# Reading a minibinder's interface with an AraC/XylS-type domain

The starting design was a 63-residue minibinder with three helices, set against an HTH AraC/XylS-type domain-containing protein from Actinomycetes. All structures and binding changes described here were computed predictions, not laboratory observations.

Target sequence: MSGSPSGELDVRLLAAMDVLRDRAVPIPVLAATVGLSPQRLRALARDQVGMPLARWRVWAQLRRAADALQAGEPPAQAAVTAGFADQAHLTRRMRDMMGLTPAAVLPVLRDQPRRAT

Starting binder: MSLAEIMKKRVKKYAKELKKKTERAKKAAEALEKALEKAPDDDESLADLIFTTPDVLTKPYPS

The binder's first helix ran from target Ala104 to Gly50, with binder Arg10 hydrogen-bonding to the target backbone along the way. Its second helix touched target Gly7 and Leu9. Its third laid Phe51, Thr53 and Pro54 against largely hydrophobic surface, while binder Asp55 formed salt bridges with target Arg21 and Arg63.

## The faces of the first and third helices

The first candidate, Y14D with A47R, was predicted to bind far less tightly than its parent, the best design so far. Binder Tyr14 had rested on target Met51 and Trp59, while Ala47 had grazed target Val105 and Val108. No reliable pose emerged. Both edits put charge beside nonpolar surface, so either could have been responsible.

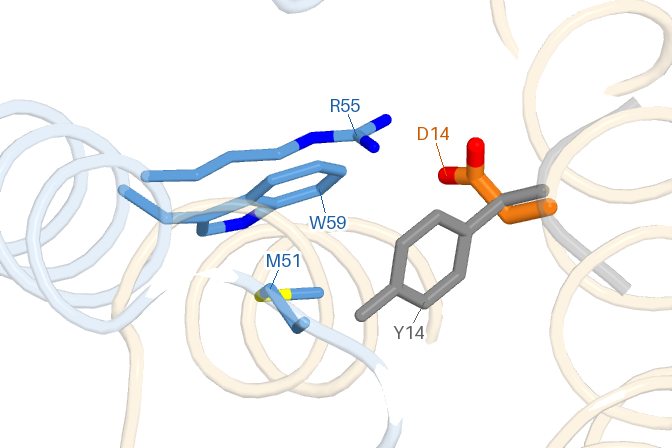
Y14D is overlaid on the parent's pose near target Met51, Arg55 and Trp59, with the old side chain gray, the new one orange and target residues blue. Only one of the repeated predictions is pictured each time, with dashes for its possible hydrogen bonds; some don't hold up in repeat predictions, and the text doesn't count them.

Next came D48E, which greatly worsened predicted binding and left the binder's placement uncertain. Binder Asp48 had only brushed target Gln112. Glutamate keeps the charge and adds one methylene, and that light contact did not explain so large a loss.

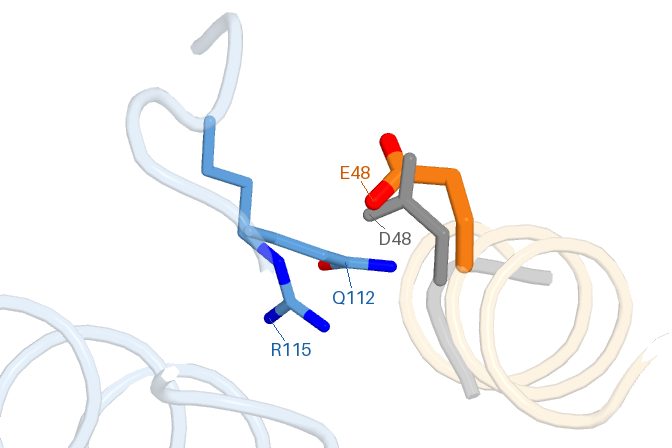
D48E is overlaid on the parent's pose near target Gln112 and Arg115.

The R10W and K21N candidate was dropped, with far weaker computed binding and no dependable pose. Binder Arg10 had hydrogen-bonded to the backbone of target Asp96 and Met97 and lain against Met97 and Met98; binder Lys21 had touched target Gly50. Tryptophan cannot reproduce arginine's array of hydrogen-bond donors, a plausible cause, though the edits were not separated.

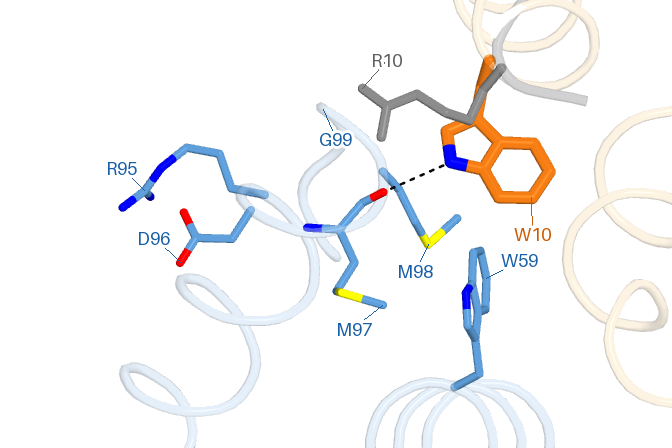
R10W is shown with target Trp59 and Arg95 through Gly99.

With P54E, the binder was expected to hold the target far less tightly than the parent did. Binder Pro54 had nestled against target Trp56 and Trp59, and its replacement gave no trustworthy pose. Proline's ring suits aromatic faces, whereas a carboxylate there would probably lose water without compensation.

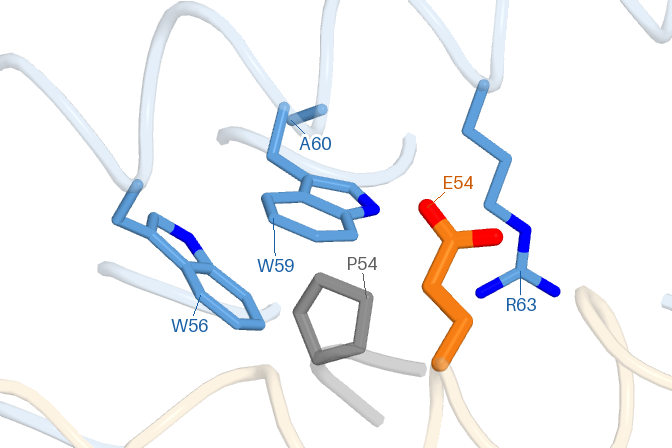
P54E is overlaid on the parent's pose near target Trp56, Trp59, Ala60 and Arg63.

## The turn into the second helix and the hydrophobic pocket

Consider V11I with E23P, which improved predicted binding and became the parent. Binder position 11 made no lasting target contact with either side chain, and position 23 still only skimmed target Ser6. Binder Thr22 and Ile50 actually lost contacts with target Gln48 and Leu100, respectively, so the interface did not explain the gain. Proline may have steadied the start of the second helix, or isoleucine the binder's own packing.

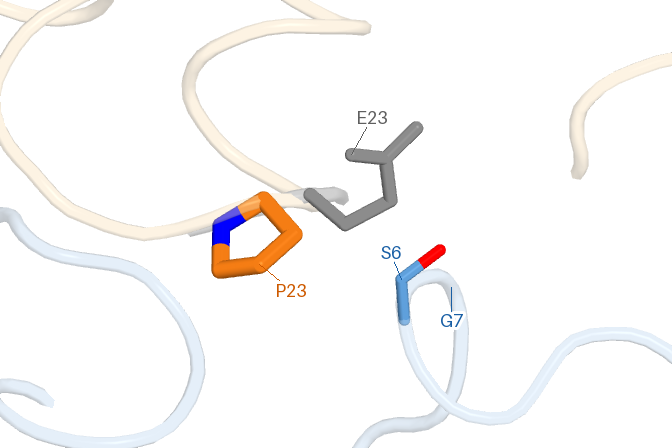
E23P is shown beside target Ser6 and Gly7.

The F51D candidate was discarded, its modelled binding far worse. Binder Phe51 had occupied a pocket formed by target Leu62, Ala66, Met94 and Met98. Aspartate yielded no reliable pose, probably because a short, charged side chain could neither fill that pocket nor tolerate burial.

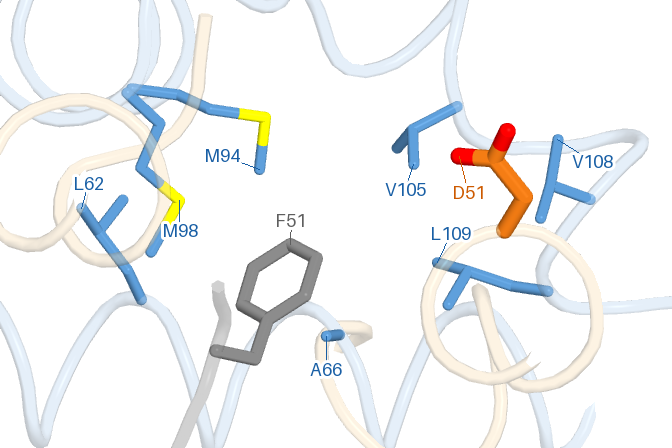
F51D is overlaid on the parent's pose among target Leu62, Ala66, Met94 and Met98.

The K21A candidate was predicted to bind more tightly than the parent and replaced it. Binder Ala21 met target Gly50, as lysine had. Binder Thr22 gained target Asp47, while binder Leu57 lost target Val49 and Met51. A methyl group apparently sufficed against glycine, and alanine also favors a helix.

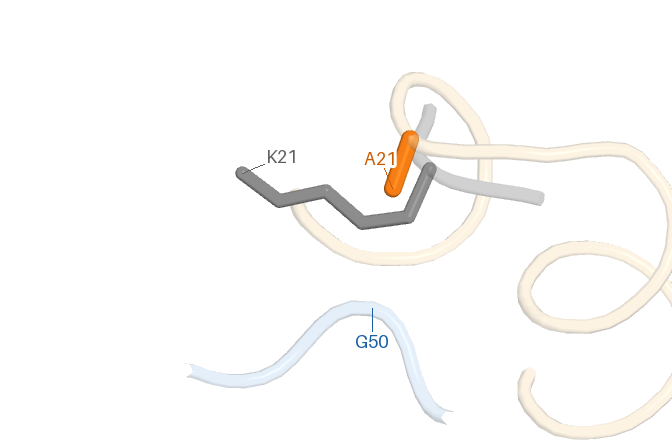
K21A is shown opposite target Gly50.

Then came F51W, which sharply reduced computed binding. Binder Trp51 kept target Leu62, Ala66 and Met98 but exchanged Met94 for Leu109, and binder Arg10 lost its hydrogen bond to target Met97. The larger ring seemingly sat differently. Together with F51D, this suggested that the pocket selected for size as well as hydrophobicity.

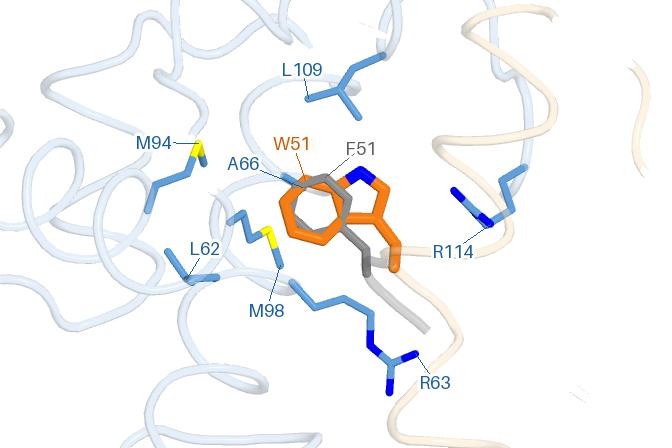
F51W is shown among target Leu62, Ala66, Met94, Met98 and Leu109.

## The surface from target Leu100 to Trp59

The M7L and T53S candidate was set aside, with far poorer predicted binding. Binder Leu7 retained methionine's contact with target Leu100, but binder Ser53 only grazed target Trp59, where threonine had packed. Binder Arg10 also lost its bond to target Asp96. This pair alone could not show which edit mattered.

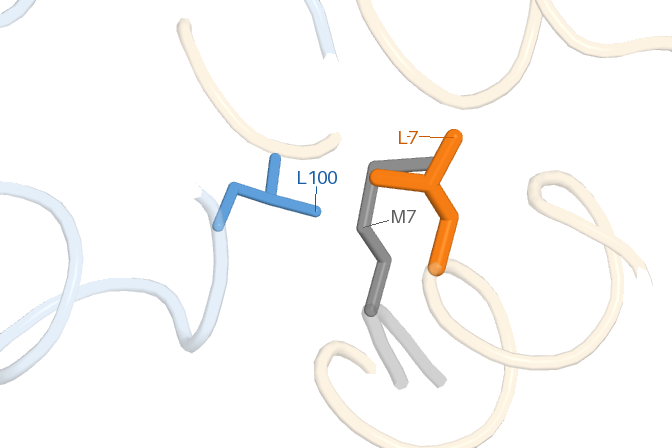
M7L is shown beside target Leu100.

The L3M candidate was modelled as binding less tightly than the parent. Binder Met3 kept leucine's contacts with target Leu100 and Ala104 and added Val108, while binder Leu18 and Thr22 lost target Gly50 and Asp47, respectively. Methionine's flexibility, or those distant losses, may have outweighed its extra reach.

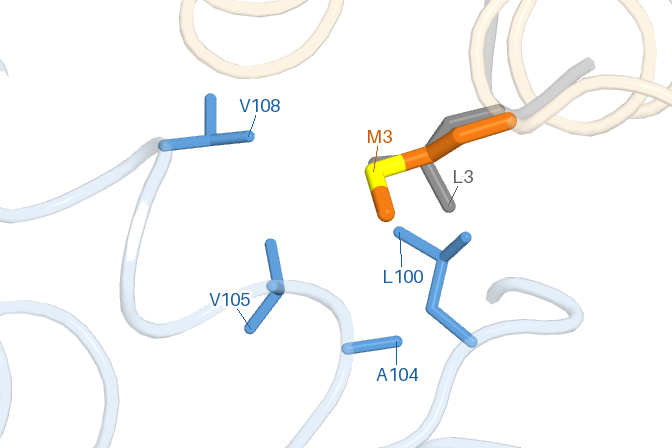
L3M is shown with target Leu100, Ala104, Val105 and Val108.

Take R10L, which greatly weakened predicted binding and gave no dependable pose. Leucine could offer nonpolar contact, but not binder Arg10's hydrogen bonds to the backbone of target Asp96 and Met97. Arginine probably anchored the binder on carbonyls exposed at the end of that target helix, a reading that also fitted the earlier tryptophan candidate.

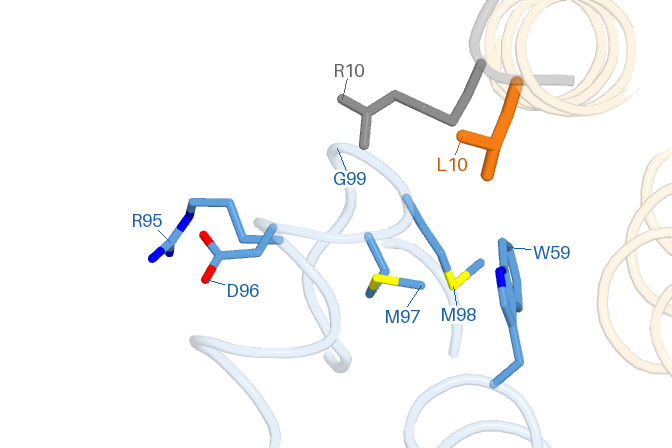
R10L is shown with target Trp59 and Arg95 through Gly99.

The candidate carrying only T53S was dropped, its expected binding far weaker. Binder Ser53 again scarcely reached target Trp59, and binder Tyr14 lost both that ring and a hydrogen bond to target Met97. Threonine's methyl group apparently supported the packing around the tryptophan. This edit could account for the earlier paired loss, leaving M7L's effect unknown.

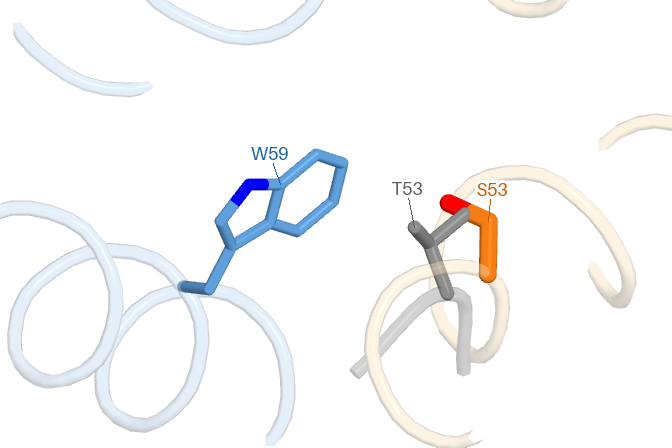
T53S is shown against target Trp59.

Combining Y14D with Y61D gave far looser predicted binding than the parent's. Binder Tyr14 had contacted target Arg55, Trp59 and Met97, hydrogen-bonding to the Met97 backbone; aspartate offered only a salt bridge to Arg55. Binder position 61 had no persistent contact before or after. Losing the ring at 14 was a plausible cause, but that edit was never tested alone.

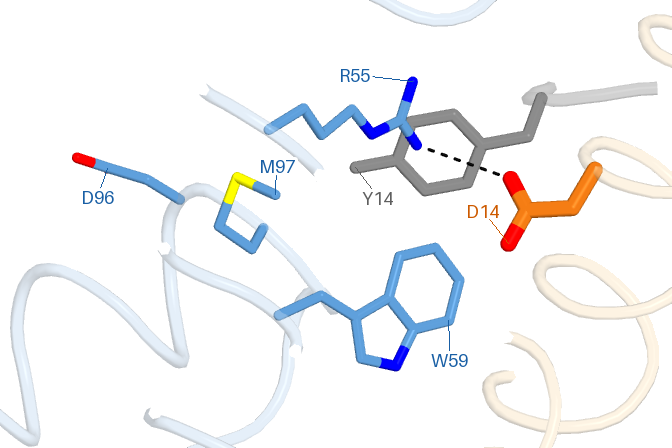
Y14D is shown with target Arg55, Trp59, Asp96 and Met97.

## The third helix, the tail and the Gly50 contact

Consider F51P with T58K, which severely worsened computed binding and left no credible pose. Binder Phe51 had filled the hydrophobic pocket, and Thr58 had lain against target Leu9, Met17 and Trp56. Proline removed the aromatic ring and could have distorted the helix, while lysine brought charge to a nonpolar patch. Either might have sufficed.

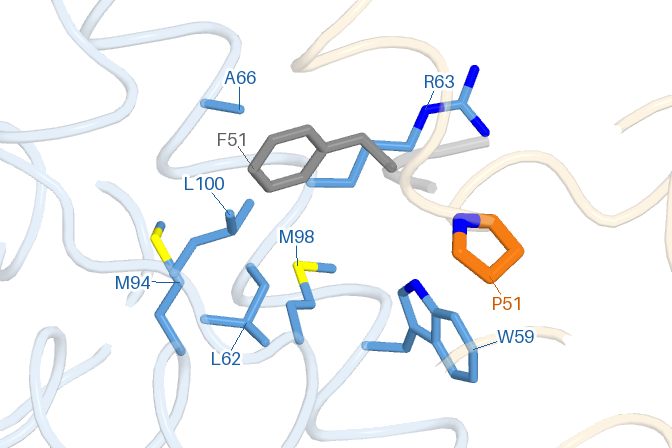
F51P is overlaid on the parent's pose near target Trp59, Leu62, Ala66, Met94 and Met98.

The P62L candidate was kept as the new parent, with better predicted binding. Binder Pro62, in the tail, had made no sustained contact, whereas leucine reached target Leu14. Binder Thr22 and Arg24 also gained hydrogen bonds to the backbone of target Gln48 and Glu8, respectively. The leucine pairing plausibly secured this edge of the interface.

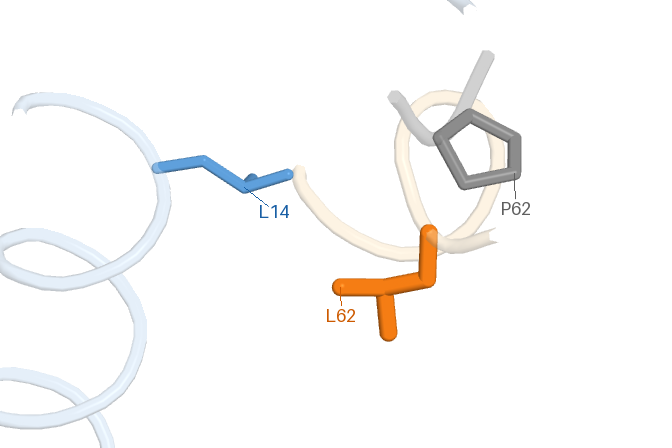
P62L is shown beside target Leu14.

The T58S and P60E candidate was expected to bind less tightly than the parent. Binder Thr58 had lightly touched target Leu14, Met17, Arg21 and Trp56; serine brushed only Met17 and Trp56. Binder position 60 had no steady contact in either form. The lost methyl or an altered backbone near the tail could have been responsible.

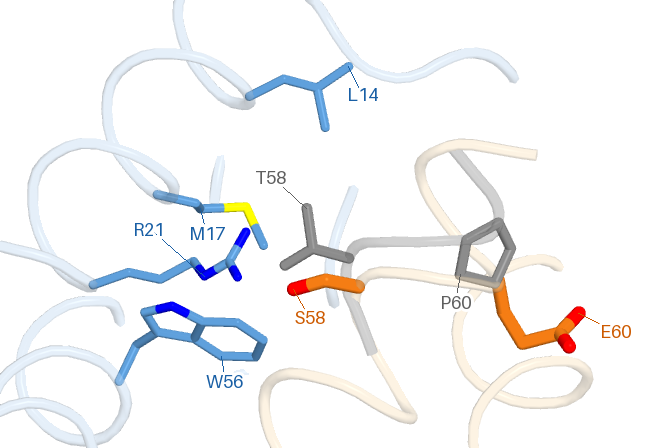
T58S and P60E are shown with target Leu14, Met17, Arg21 and Trp56.

Next was A21G, which worsened modelled binding. Binder position 21 lost its contact with target Gly50, and neighboring Thr22 let go of target Gln48. Alanine thus outperformed both lysine and glycine, probably by supplying contact and helix stability with little bulk.

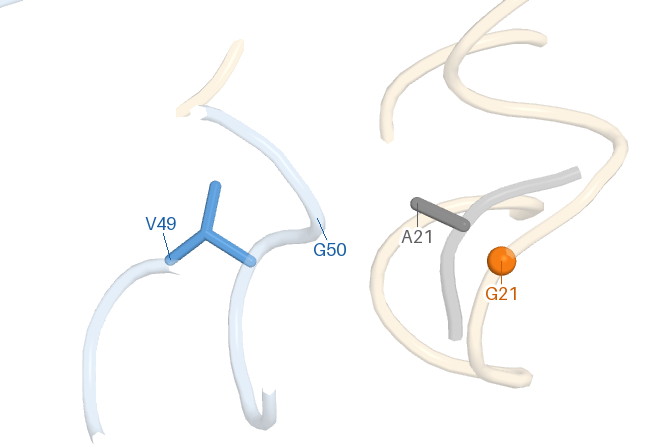
A21G is shown near target Val49 and Gly50.

The Y61D candidate was dropped for weaker predicted binding. In this parent, binder Tyr61 rested on target Leu9 and Leu14, and aspartate held neither. A small charged group apparently suited that hydrophobic patch poorly.

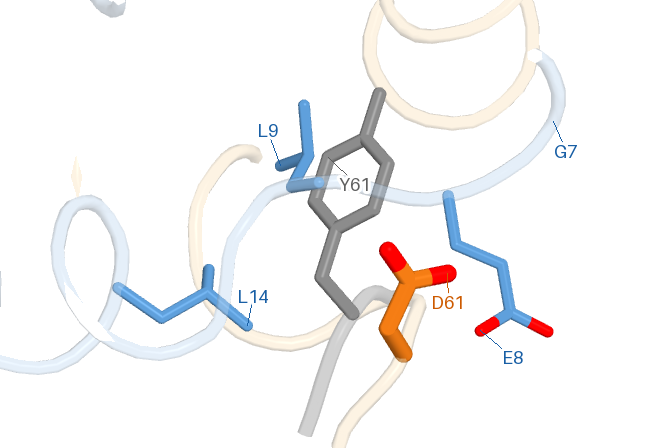
Y61D is shown with target Gly7, Glu8, Leu9 and Leu14.

## The whole interface

The best design carried V11I, K21A, E23P and P62L. It had a confidently modelled interface and was predicted to bind far better than the start.

Final binder: MSLAEIMKKRIKKYAKELKKATPRAKKAAEALEKALEKAPDDDESLADLIFTTPDVLTKPYLS

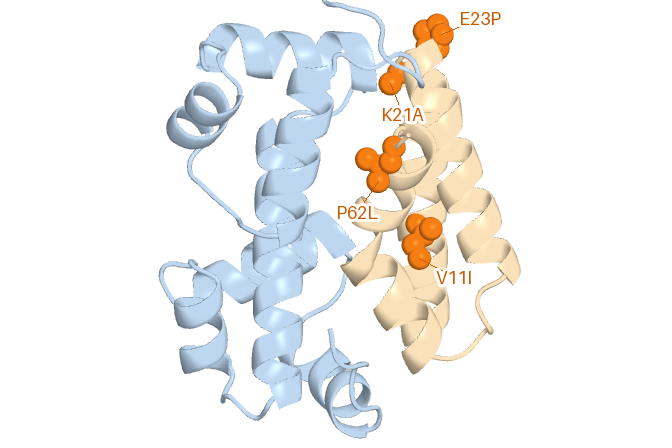
The final complex shows the target in pale blue and the binder in pale orange, with side chains changed from the start as orange spheres.

The predictions favored a closely fitted center: binder Arg10 bonding to the backbone of target Asp96 and Met97, binder Phe51 filling the hydrophobic pocket, binder Thr53 against target Trp59, and binder Pro54 against target Trp56 and Trp59. They also favored keeping binder Leu3 and Asp48, the latter paired with target Arg114 in the final model. Support for binder Tyr14 and Thr58 came only from combined edits, as did that for Ile11 and Pro23. The salt bridges of binder Glu17 and Asp55 were present at the start and end but went untested.

At the edges, the predictions favored alanine at binder position 21 against target Gly50, and a hydrophobic tail, with binder Tyr61 and Leu62 over target Leu14. They disfavored charge on nonpolar patches, a larger ring in the pocket, hydrophobic replacement of binder Arg10, and removal of the methyl groups of binder Thr53 and Ala21.